Interviewer: The target is the protein FAM136A from Xenopus laevis: MAEEHQNRLQNAVDSMVKSLERDNIRKMQGKMFRCSAQCCEDNGASMQQVHHCIERCHTPLAQAQSLVTTELERFQNRLSRCTMNCSDQAKDAFDSGSKEAQVKAQLEGCVIKCAEEHMNLIPSMTKKLKDALAQADK

The starting design is a minibinder of 94 residues: NNPNVSWFLQLRLKALMKAVQIMMNNVAKAKEIFGEDNKRLNKVQSDLDDLESDIQDVMDDDSLTGDEFASLLAKHKKRFGKISDKFYLFGRSS

This is the structural model for those sequences.
């Protein structure tokens, strides 16, 4: 039960990351390499000018990676707060005299609900990231 | 930072490590509630400690190929799922 929900959430996150790489980042990486190769074709450029040119070529990809990393971190922190709240609720129930078996069942149900709610966020998070990556690719 | 492994594989492993650390915190809170001597919670804690260490070893190994890294990622994801099941079943009588 809880294992099934945890597996599905991890697989959904993995699938989102794979989709963003396949559909958006890979194209940007190809552009970066072509851009960098063109920097090296200017026979009149100084070594410093070539280096600076290549550095500029890498900026869009670096920004894209940062956007994905930041949004994934934000998602993970939100999930963390959800499960910590479940633990706090379980402690309150235990302190109020609820039976240990009831408290454990409550904790399990609450954490399952956290996983389901965050699973439901993944489609909108994916769309948000794809839109942002498409804008950065201009 | 392993040049043989894509940034995306490394990001996925970092996400798994974060999930492990979140569960370690939840187990610590459960031990406050149900006692430091709880045998099942201590086993779960030990399994999470081992998993965290093994994930860190993957992060630190610059010699891994992309295929080896992906294989270890899949293995440790499965281990995490099994440990998660042990944690949430502690409320069910043995």
């Amino acid at each position: 039960m809880a294992e099934e929900h945890q597996n599905r959430l991890q697989n959904a996150v993995d699938s989102m990351v794979k989709s963003l790489e396949r559909d958006n980042i890979r194209k940007m990486q190809g552009k970066m390499f072509r851009c960098s190769a063109q920097c090296c074709e200017d026979n009149g450029a100084s070594m410093q000018q070539v280096h600076h040119c290549i550095e500029r070529c890498h900026t869009p990809l670096a920004q894209a990676q940062s956007l994905v990393t930041t949004e994934l971190e934000r998602f993970q922190n939100r999930l963390s707060r959800c499960t910590m709240n479940c633990s706090d609720q379980a402690k309150d129930a235990f302190d109020s005299g609820s039976k240990e078996a009831q408290v454990k069942a409550q904790l399990e149900g609450c954490v399952i609900k956290c996983a389901e709610e965050h699973m439901n966020l993944i489609p909108s998070m994916t769309k948000k990231l794809k839109d942002a990556l498409a804008q950065a690719d201009k | 930072n392993n040049p043989n492994v894509s940034w995306f594989l490394q990001l996925r492993l970092k996400a798994l490590m974060k999930a492990v650390q979140i569960m370690m915190n939840n187990v610590a809170k459960a031990k406050e509630i149900f006692g430091e001597d709880n045998k099942r919670l201590n086993k779960v804690q030990s399994d999470l400690d081992d998993l965290e260490s093994d994930i860190q070893d993957v992060m630190d190994d610059d010699s891994l190929t992309g295929d080896e890294f992906a294989s270890l990622l899949a293995k440790h994801k499965k281990r995490f799922g099994k440990i998660s099941d042990k944690f949430y079943l502690f409320g069910r009588s043995s």

Where do they meet?

Designer: The site is almost entirely helical. The binder's first helix runs across the target from Val17 and Leu72 to Phe94. Its third helix lies against the target's N-terminal region and the stretch from Lys104 to Val111. The structures are predictions, and every change in binding comes from a computational model's assessment of them, not from measurement.

Interviewer: What does Tyr88→Ile do in the binder's third helix?

Designer: It is computed to be unfavorable. Tyr88 rests against the target's Ala2 and Val111, whereas the mutant cannot be placed reliably on the target. A short, branched side chain may lack the reach of the ring. The starting design remains the parent sequence, on which each mutation is made.

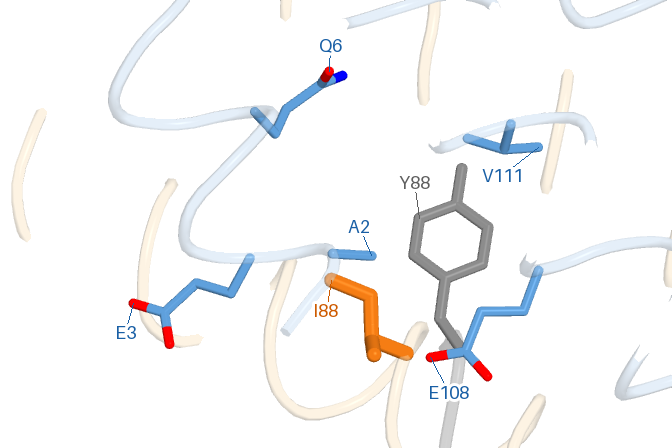
Tyr88→Ile near the target's Ala2 and Val111, with the old side chain gray, the new one orange and target residues blue. Here and below, any dashes link polar atoms that lie close in one sampled model; some don't hold up in repeat predictions, and the text doesn't count them.

Interviewer: And Phe8→Tyr, in the first helix?

Designer: That is computed to be neutral, so Phe8 stays. Both rings touch the target's Val17 and Glu21, and tyrosine also reaches its Lys18. The added hydroxyl brings no evident advantage.

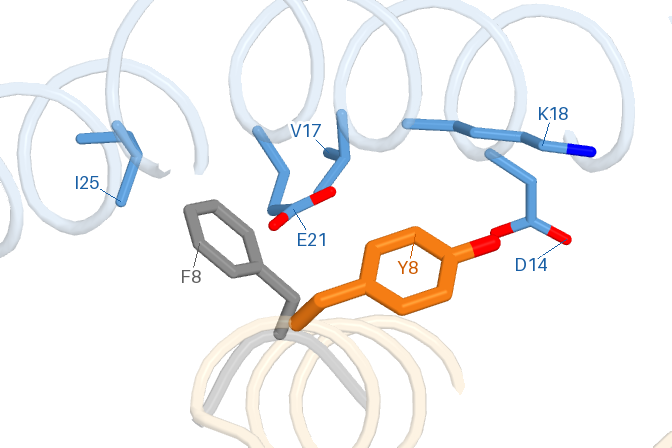
Phe8→Tyr beside the target's Val17, Lys18 and Glu21.

Interviewer: What about Ser84→His, in the third helix?

Designer: This mutant is computed to be strongly unfavorable and is set aside. Ser84 only grazes the target's Gln6, and with histidine the binding arrangement becomes uncertain. There may be too little room for a ring, but the contacts don't establish that.

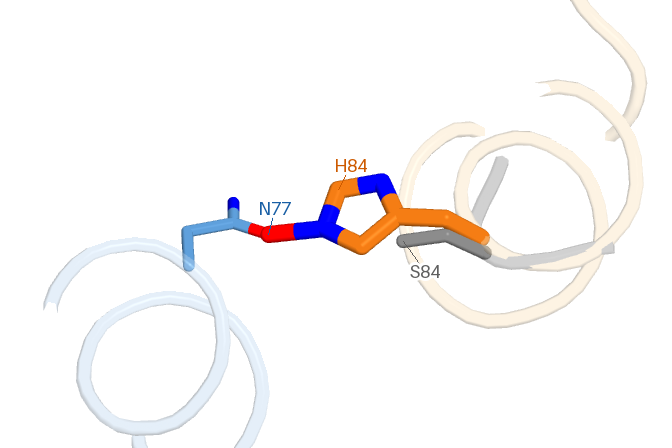
Ser84→His with the target's Asn77, the old binder overlaid on the new pose.

Interviewer: How does Arg12→Tyr fare, in the first helix?

Designer: It is computed to be highly unfavorable. Arg12 forms a salt bridge with the target's Asp14, despite lying near the target's positive Lys18. Tyrosine cannot supply that charge pairing, which may be why the mutant has no dependable pose. The parent sequence keeps arginine.

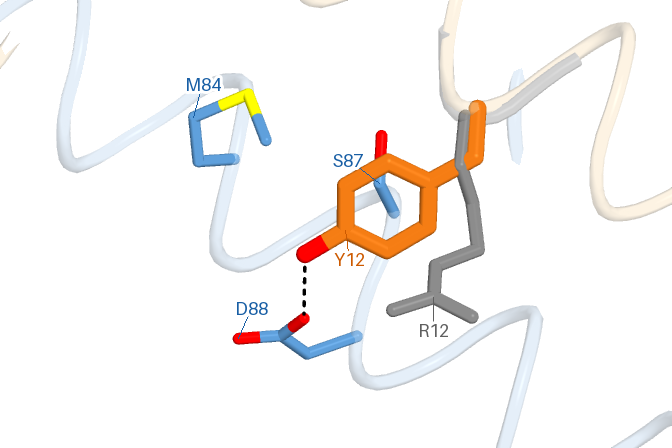
Arg12→Tyr with the target's Met84, Ser87 and Asp88, the old binder overlaid on the new pose.

Interviewer: What happens with Phe90→Asp, in the third helix?

Designer: The mutation is computed to be unfavorable and is dropped. Phe90 lies against the target's Lys104 and makes a backbone hydrogen bond to it. Aspartate might seem a natural partner for lysine, yet no trustworthy complex emerges. Lysine also has a long hydrocarbon stem, and nonpolar contact may be what matters here.

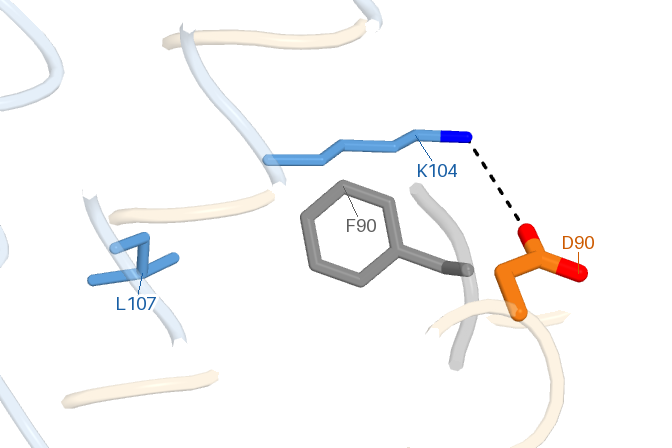
Phe90→Asp beside the target's Lys104 and Leu107.

Interviewer: And Asp85→Ala, in the same helix?

Designer: That is computed to be strongly favorable. Asp85 holds a negative charge close to the target's Glu3, which is also negative. Alanine keeps the contact without the charge, so relief of repulsion is the likely explanation. Next door, the binder's Ser84 gains a hydrogen bond to the target's Gln6. This mutant becomes the parent sequence.

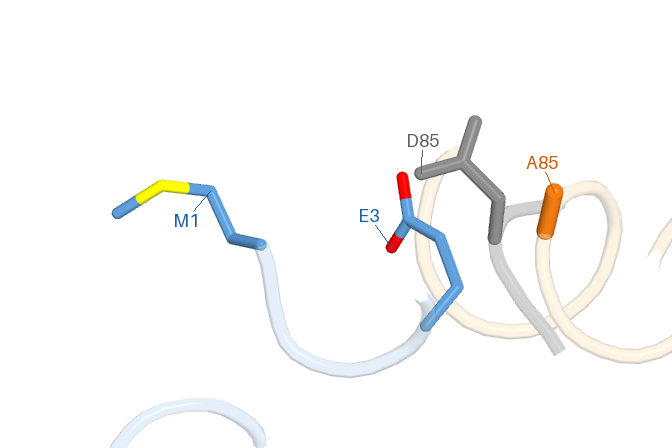
Asp85→Ala near the target's Met1 and Glu3.

Interviewer: Further along that helix, what does Gly91→Leu do?

Designer: Leucine is computed to be favorable, and it joins Ala85 in the parent sequence. Glycine, lacking a side chain, hardly reaches the target's Lys104. Leucine settles against that lysine and the target's Leu107 and Glu108, probably covering nonpolar surface that glycine leaves open. The binder's Tyr88 also picks up contact with the target's Glu3.

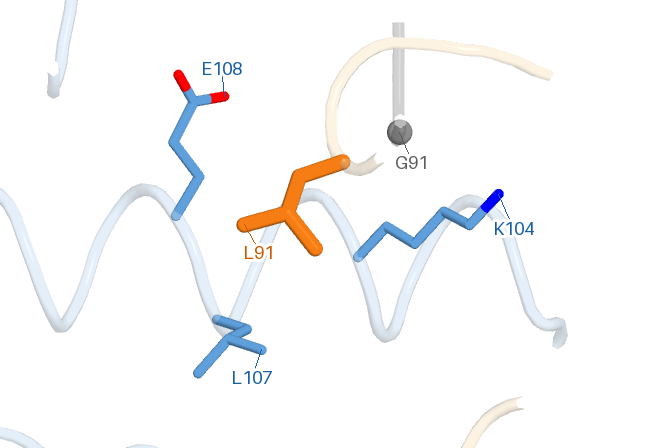
Gly91→Leu with the target's Lys104, Leu107 and Glu108.

Interviewer: What about its neighbor, with Arg92→Lys?

Designer: The swap is computed to be neutral. Arg92 touches the target's Met1 and forms a salt bridge with its Glu108. Lysine gives up Met1 but preserves the bridge, which suggests that arginine's extra reach adds little. The parent sequence is unchanged.

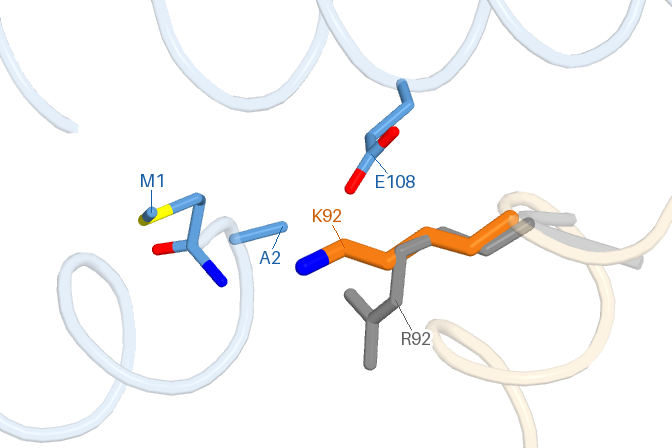
Arg92→Lys near the target's Met1, Ala2 and Glu108.

Interviewer: Back in the first helix, how does Leu11→Val compare?

Designer: Computed binding is about the same. In the parent sequence, Leu11 meets the target's Val17, Thr69 and Leu72, while the shorter valine reaches only Val17. The binder's Trp7 and Arg12 gain packing against the target's Glu21 and Asp14, respectively, which might compensate. Leucine stays.

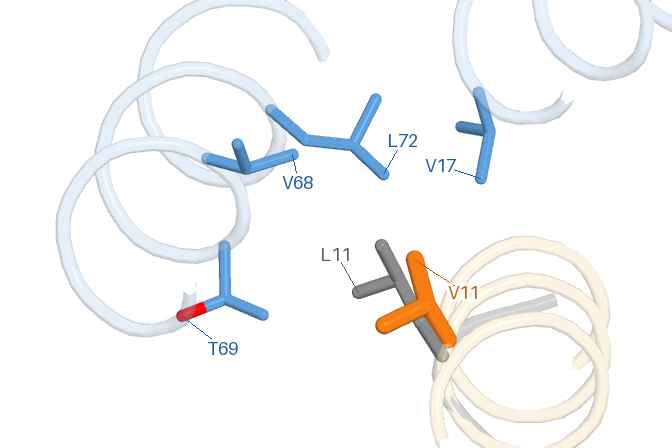
Leu11→Val among the target's Val17, Val68, Thr69 and Leu72.

Interviewer: And Arg92→His, in the third helix?

Designer: It is computed to be neutral and is not carried forward. Histidine still touches the target's Met1 and Glu108, with a hydrogen bond to Glu108 replacing the salt bridge. Since histidine is mostly uncharged at neutral pH, a full positive charge seems dispensable here.

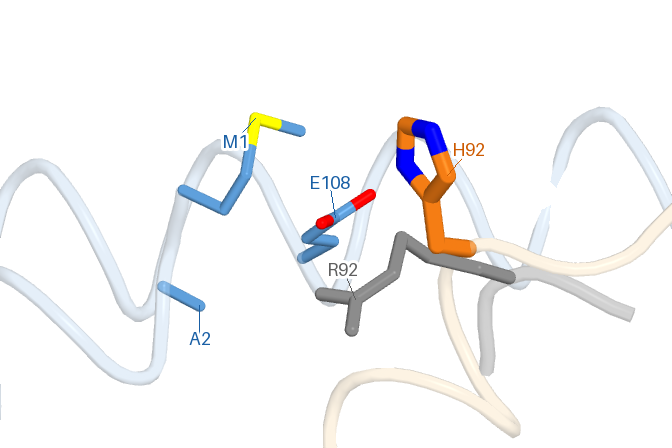
Arg92→His near the target's Met1, Ala2 and Glu108.

Interviewer: What does Ile33→Asn do, late in the first helix?

Designer: It makes little computed difference. Ile33 sits against the target's Ala90, Lys91 and Phe94, and asparagine retains only Lys91. Losing that nonpolar packing would ordinarily be expected to cost something. Contacts are both gained and lost elsewhere, and they don't clearly explain the tolerance. The parent sequence keeps isoleucine.

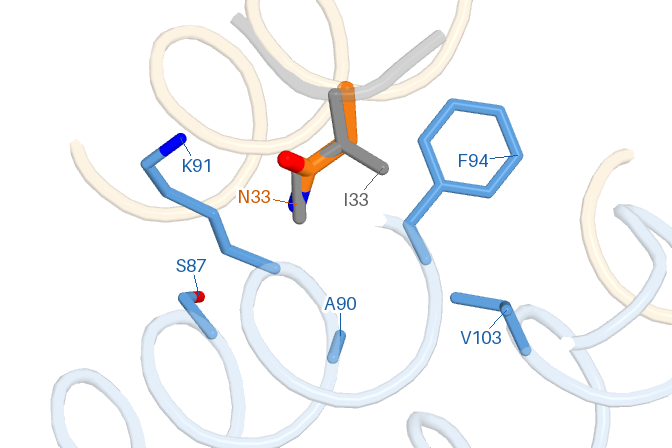
Ile33→Asn beside the target's Ala90, Lys91 and Phe94.

Interviewer: And Phe8→Ser, toward the other end of that helix?

Designer: This mutation is computed to be favorable and enters the parent sequence. Phe8 at this stage touches the target's Val17, Lys18 and Glu21, while serine touches only Glu21. However, the binder's Trp7 now meets that glutamate, and its Arg12 lies against the target's Asp14 and Val17. A small residue may let its neighbors settle better, which would fit the lack of benefit from bulky tyrosine. That is tentative, since these neighboring contacts also appear in neutral mutants.

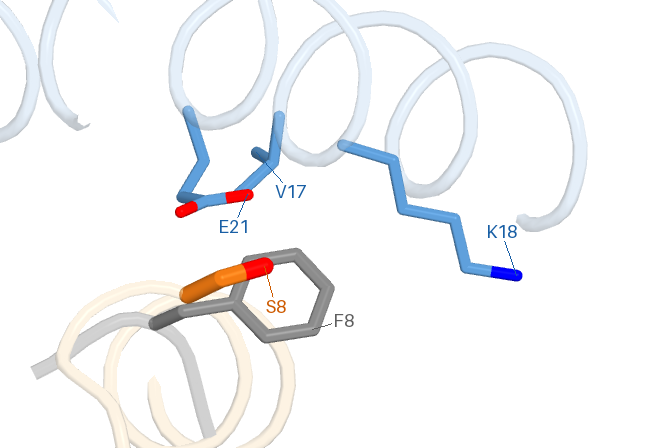
Phe8→Ser beside the target's Val17, Lys18 and Glu21.

Interviewer: What about the binder's Lys18→His, midway along the first helix?

Designer: It is computed to be neutral, so lysine remains. The lysine leans on the target's Gln76 and hydrogen bonds to its Asn77. Histidine does both and adds a hydrogen bond to Gln76. These partners are uncharged amides, so either polar side chain may serve.

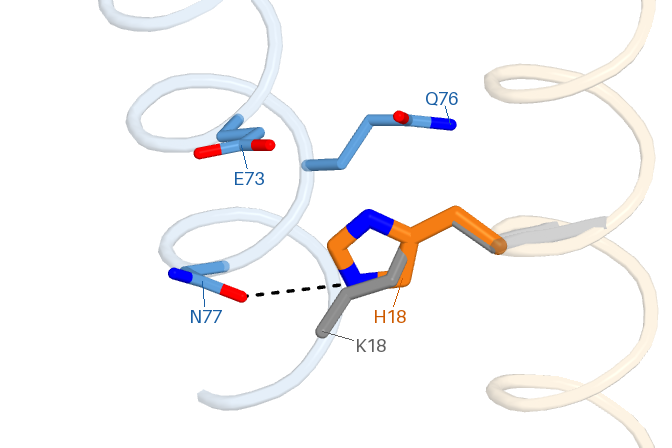
Lys18→His near the target's Glu73, Gln76 and Asn77.

Interviewer: How does Leu89→Glu fare, in the third helix?

Designer: Predicted binding is essentially unchanged, and Leu89 stays. Leucine has no consistent contact with the target, while glutamate brings a negative charge near the target's Glu3. Unlike Asp85, it does not press against that residue, so it may be free to turn toward water. A hydrogen bond regained between the binder's Ser84 and the target's Gln6 could also offset some repulsion.

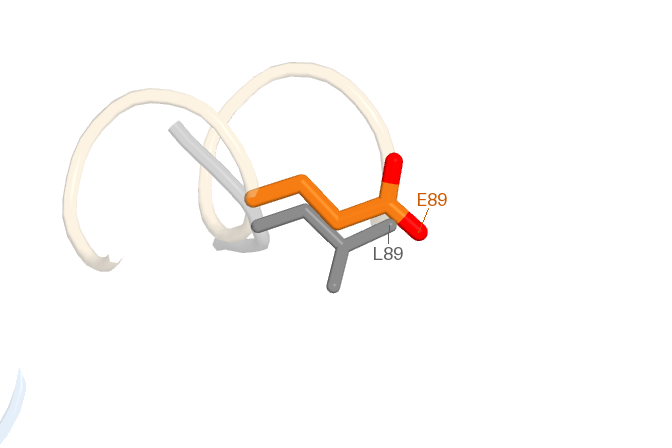
Leu89→Glu, with no target residue near enough to be drawn.

Interviewer: And Ala19→Gln, in the first helix?

Designer: Glutamine is computed to be neutral and is not adopted. Alanine just brushes the target's Gln10 and Gln76, whereas glutamine lies against Gln10 and hydrogen bonds to it. Polar groups give up bonds to water when they pair, which may leave little net gain.

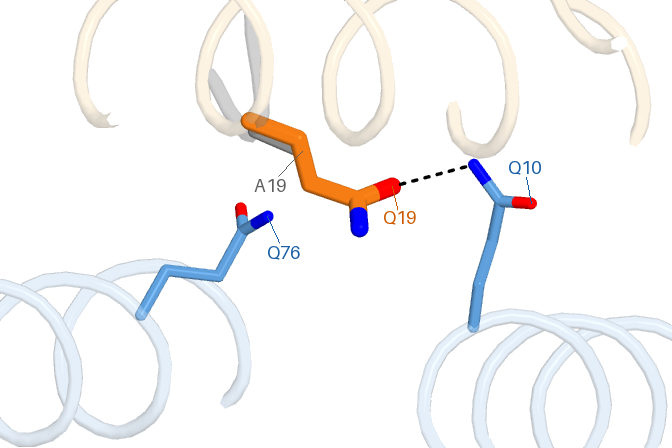
Ala19→Gln with the target's Gln10 and Gln76.

Interviewer: What happens with Tyr88→Trp, in the third helix?

Designer: The mutant is computed to be on a par with the parent sequence, which keeps tyrosine. Tryptophan preserves the contacts with the target's Ala2 and Val111, extends to its Glu3 and Glu108, and hydrogen bonds to its Gln6. Taken with the isoleucine result, this suggests that an aromatic ring suits the position, but a larger one adds little.

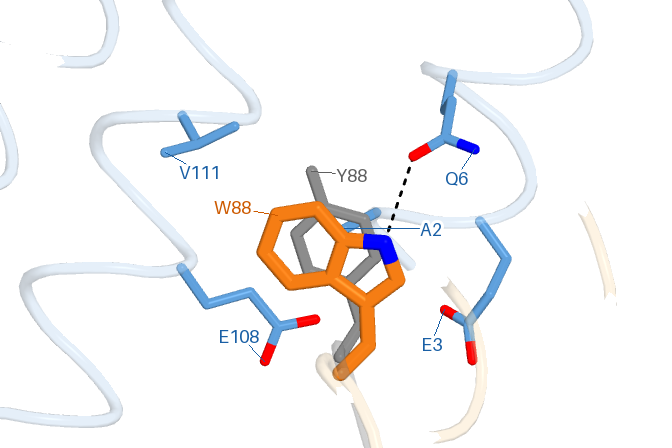
Tyr88→Trp among the target's Ala2, Glu3, Gln6, Glu108 and Val111.

Interviewer: Which design ranks highest overall?

Designer: The one combining Phe8→Ser, Asp85→Ala and Gly91→Leu, whose binding is computed to be far more favorable than that of the starting design. Its sequence is: NNPNVSWSLQLRLKALMKAVQIMMNNVAKAKEIFGEDNKRLNKVQSDLDDLESDIQDVMDDDSLTGDEFASLLAKHKKRFGKISAKFYLFLRSS

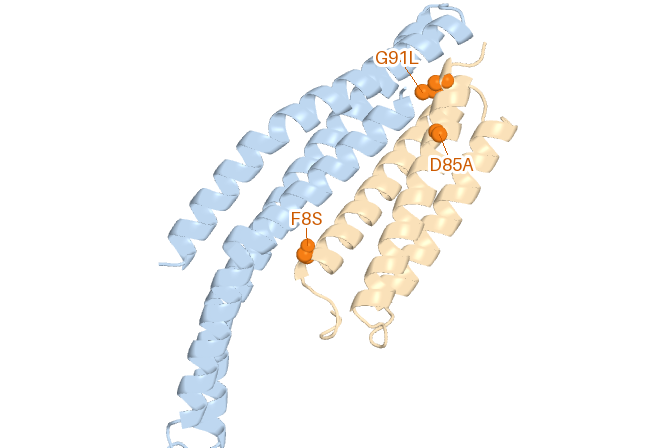
The whole final complex, with the target pale blue, the binder pale orange and the side chains that differ from the start as orange spheres.

Interviewer: So what does this target want from a binder?

Designer: In the binder's third helix, the predictions favor a small, uncharged residue at 85, opposite the target's Glu3, and a nonpolar one such as leucine at 91, against the target's Lys104, Leu107 and Glu108. They also favor keeping an aromatic ring at binder position 88, phenylalanine at 90 and a small serine at 84. In the first helix, they favor arginine at 12, paired with the target's Asp14, and serine over a bulky ring at 8.

Binder positions 11, 18, 19, 33, 89 and 92 tolerate the alternatives tried, and extra contacts alone do not guarantee better predicted binding. The choices to avoid, according to the predictions, are aspartate at 85 or 90, histidine at 84, isoleucine at 88, and tyrosine in place of the salt-bridging arginine at 12.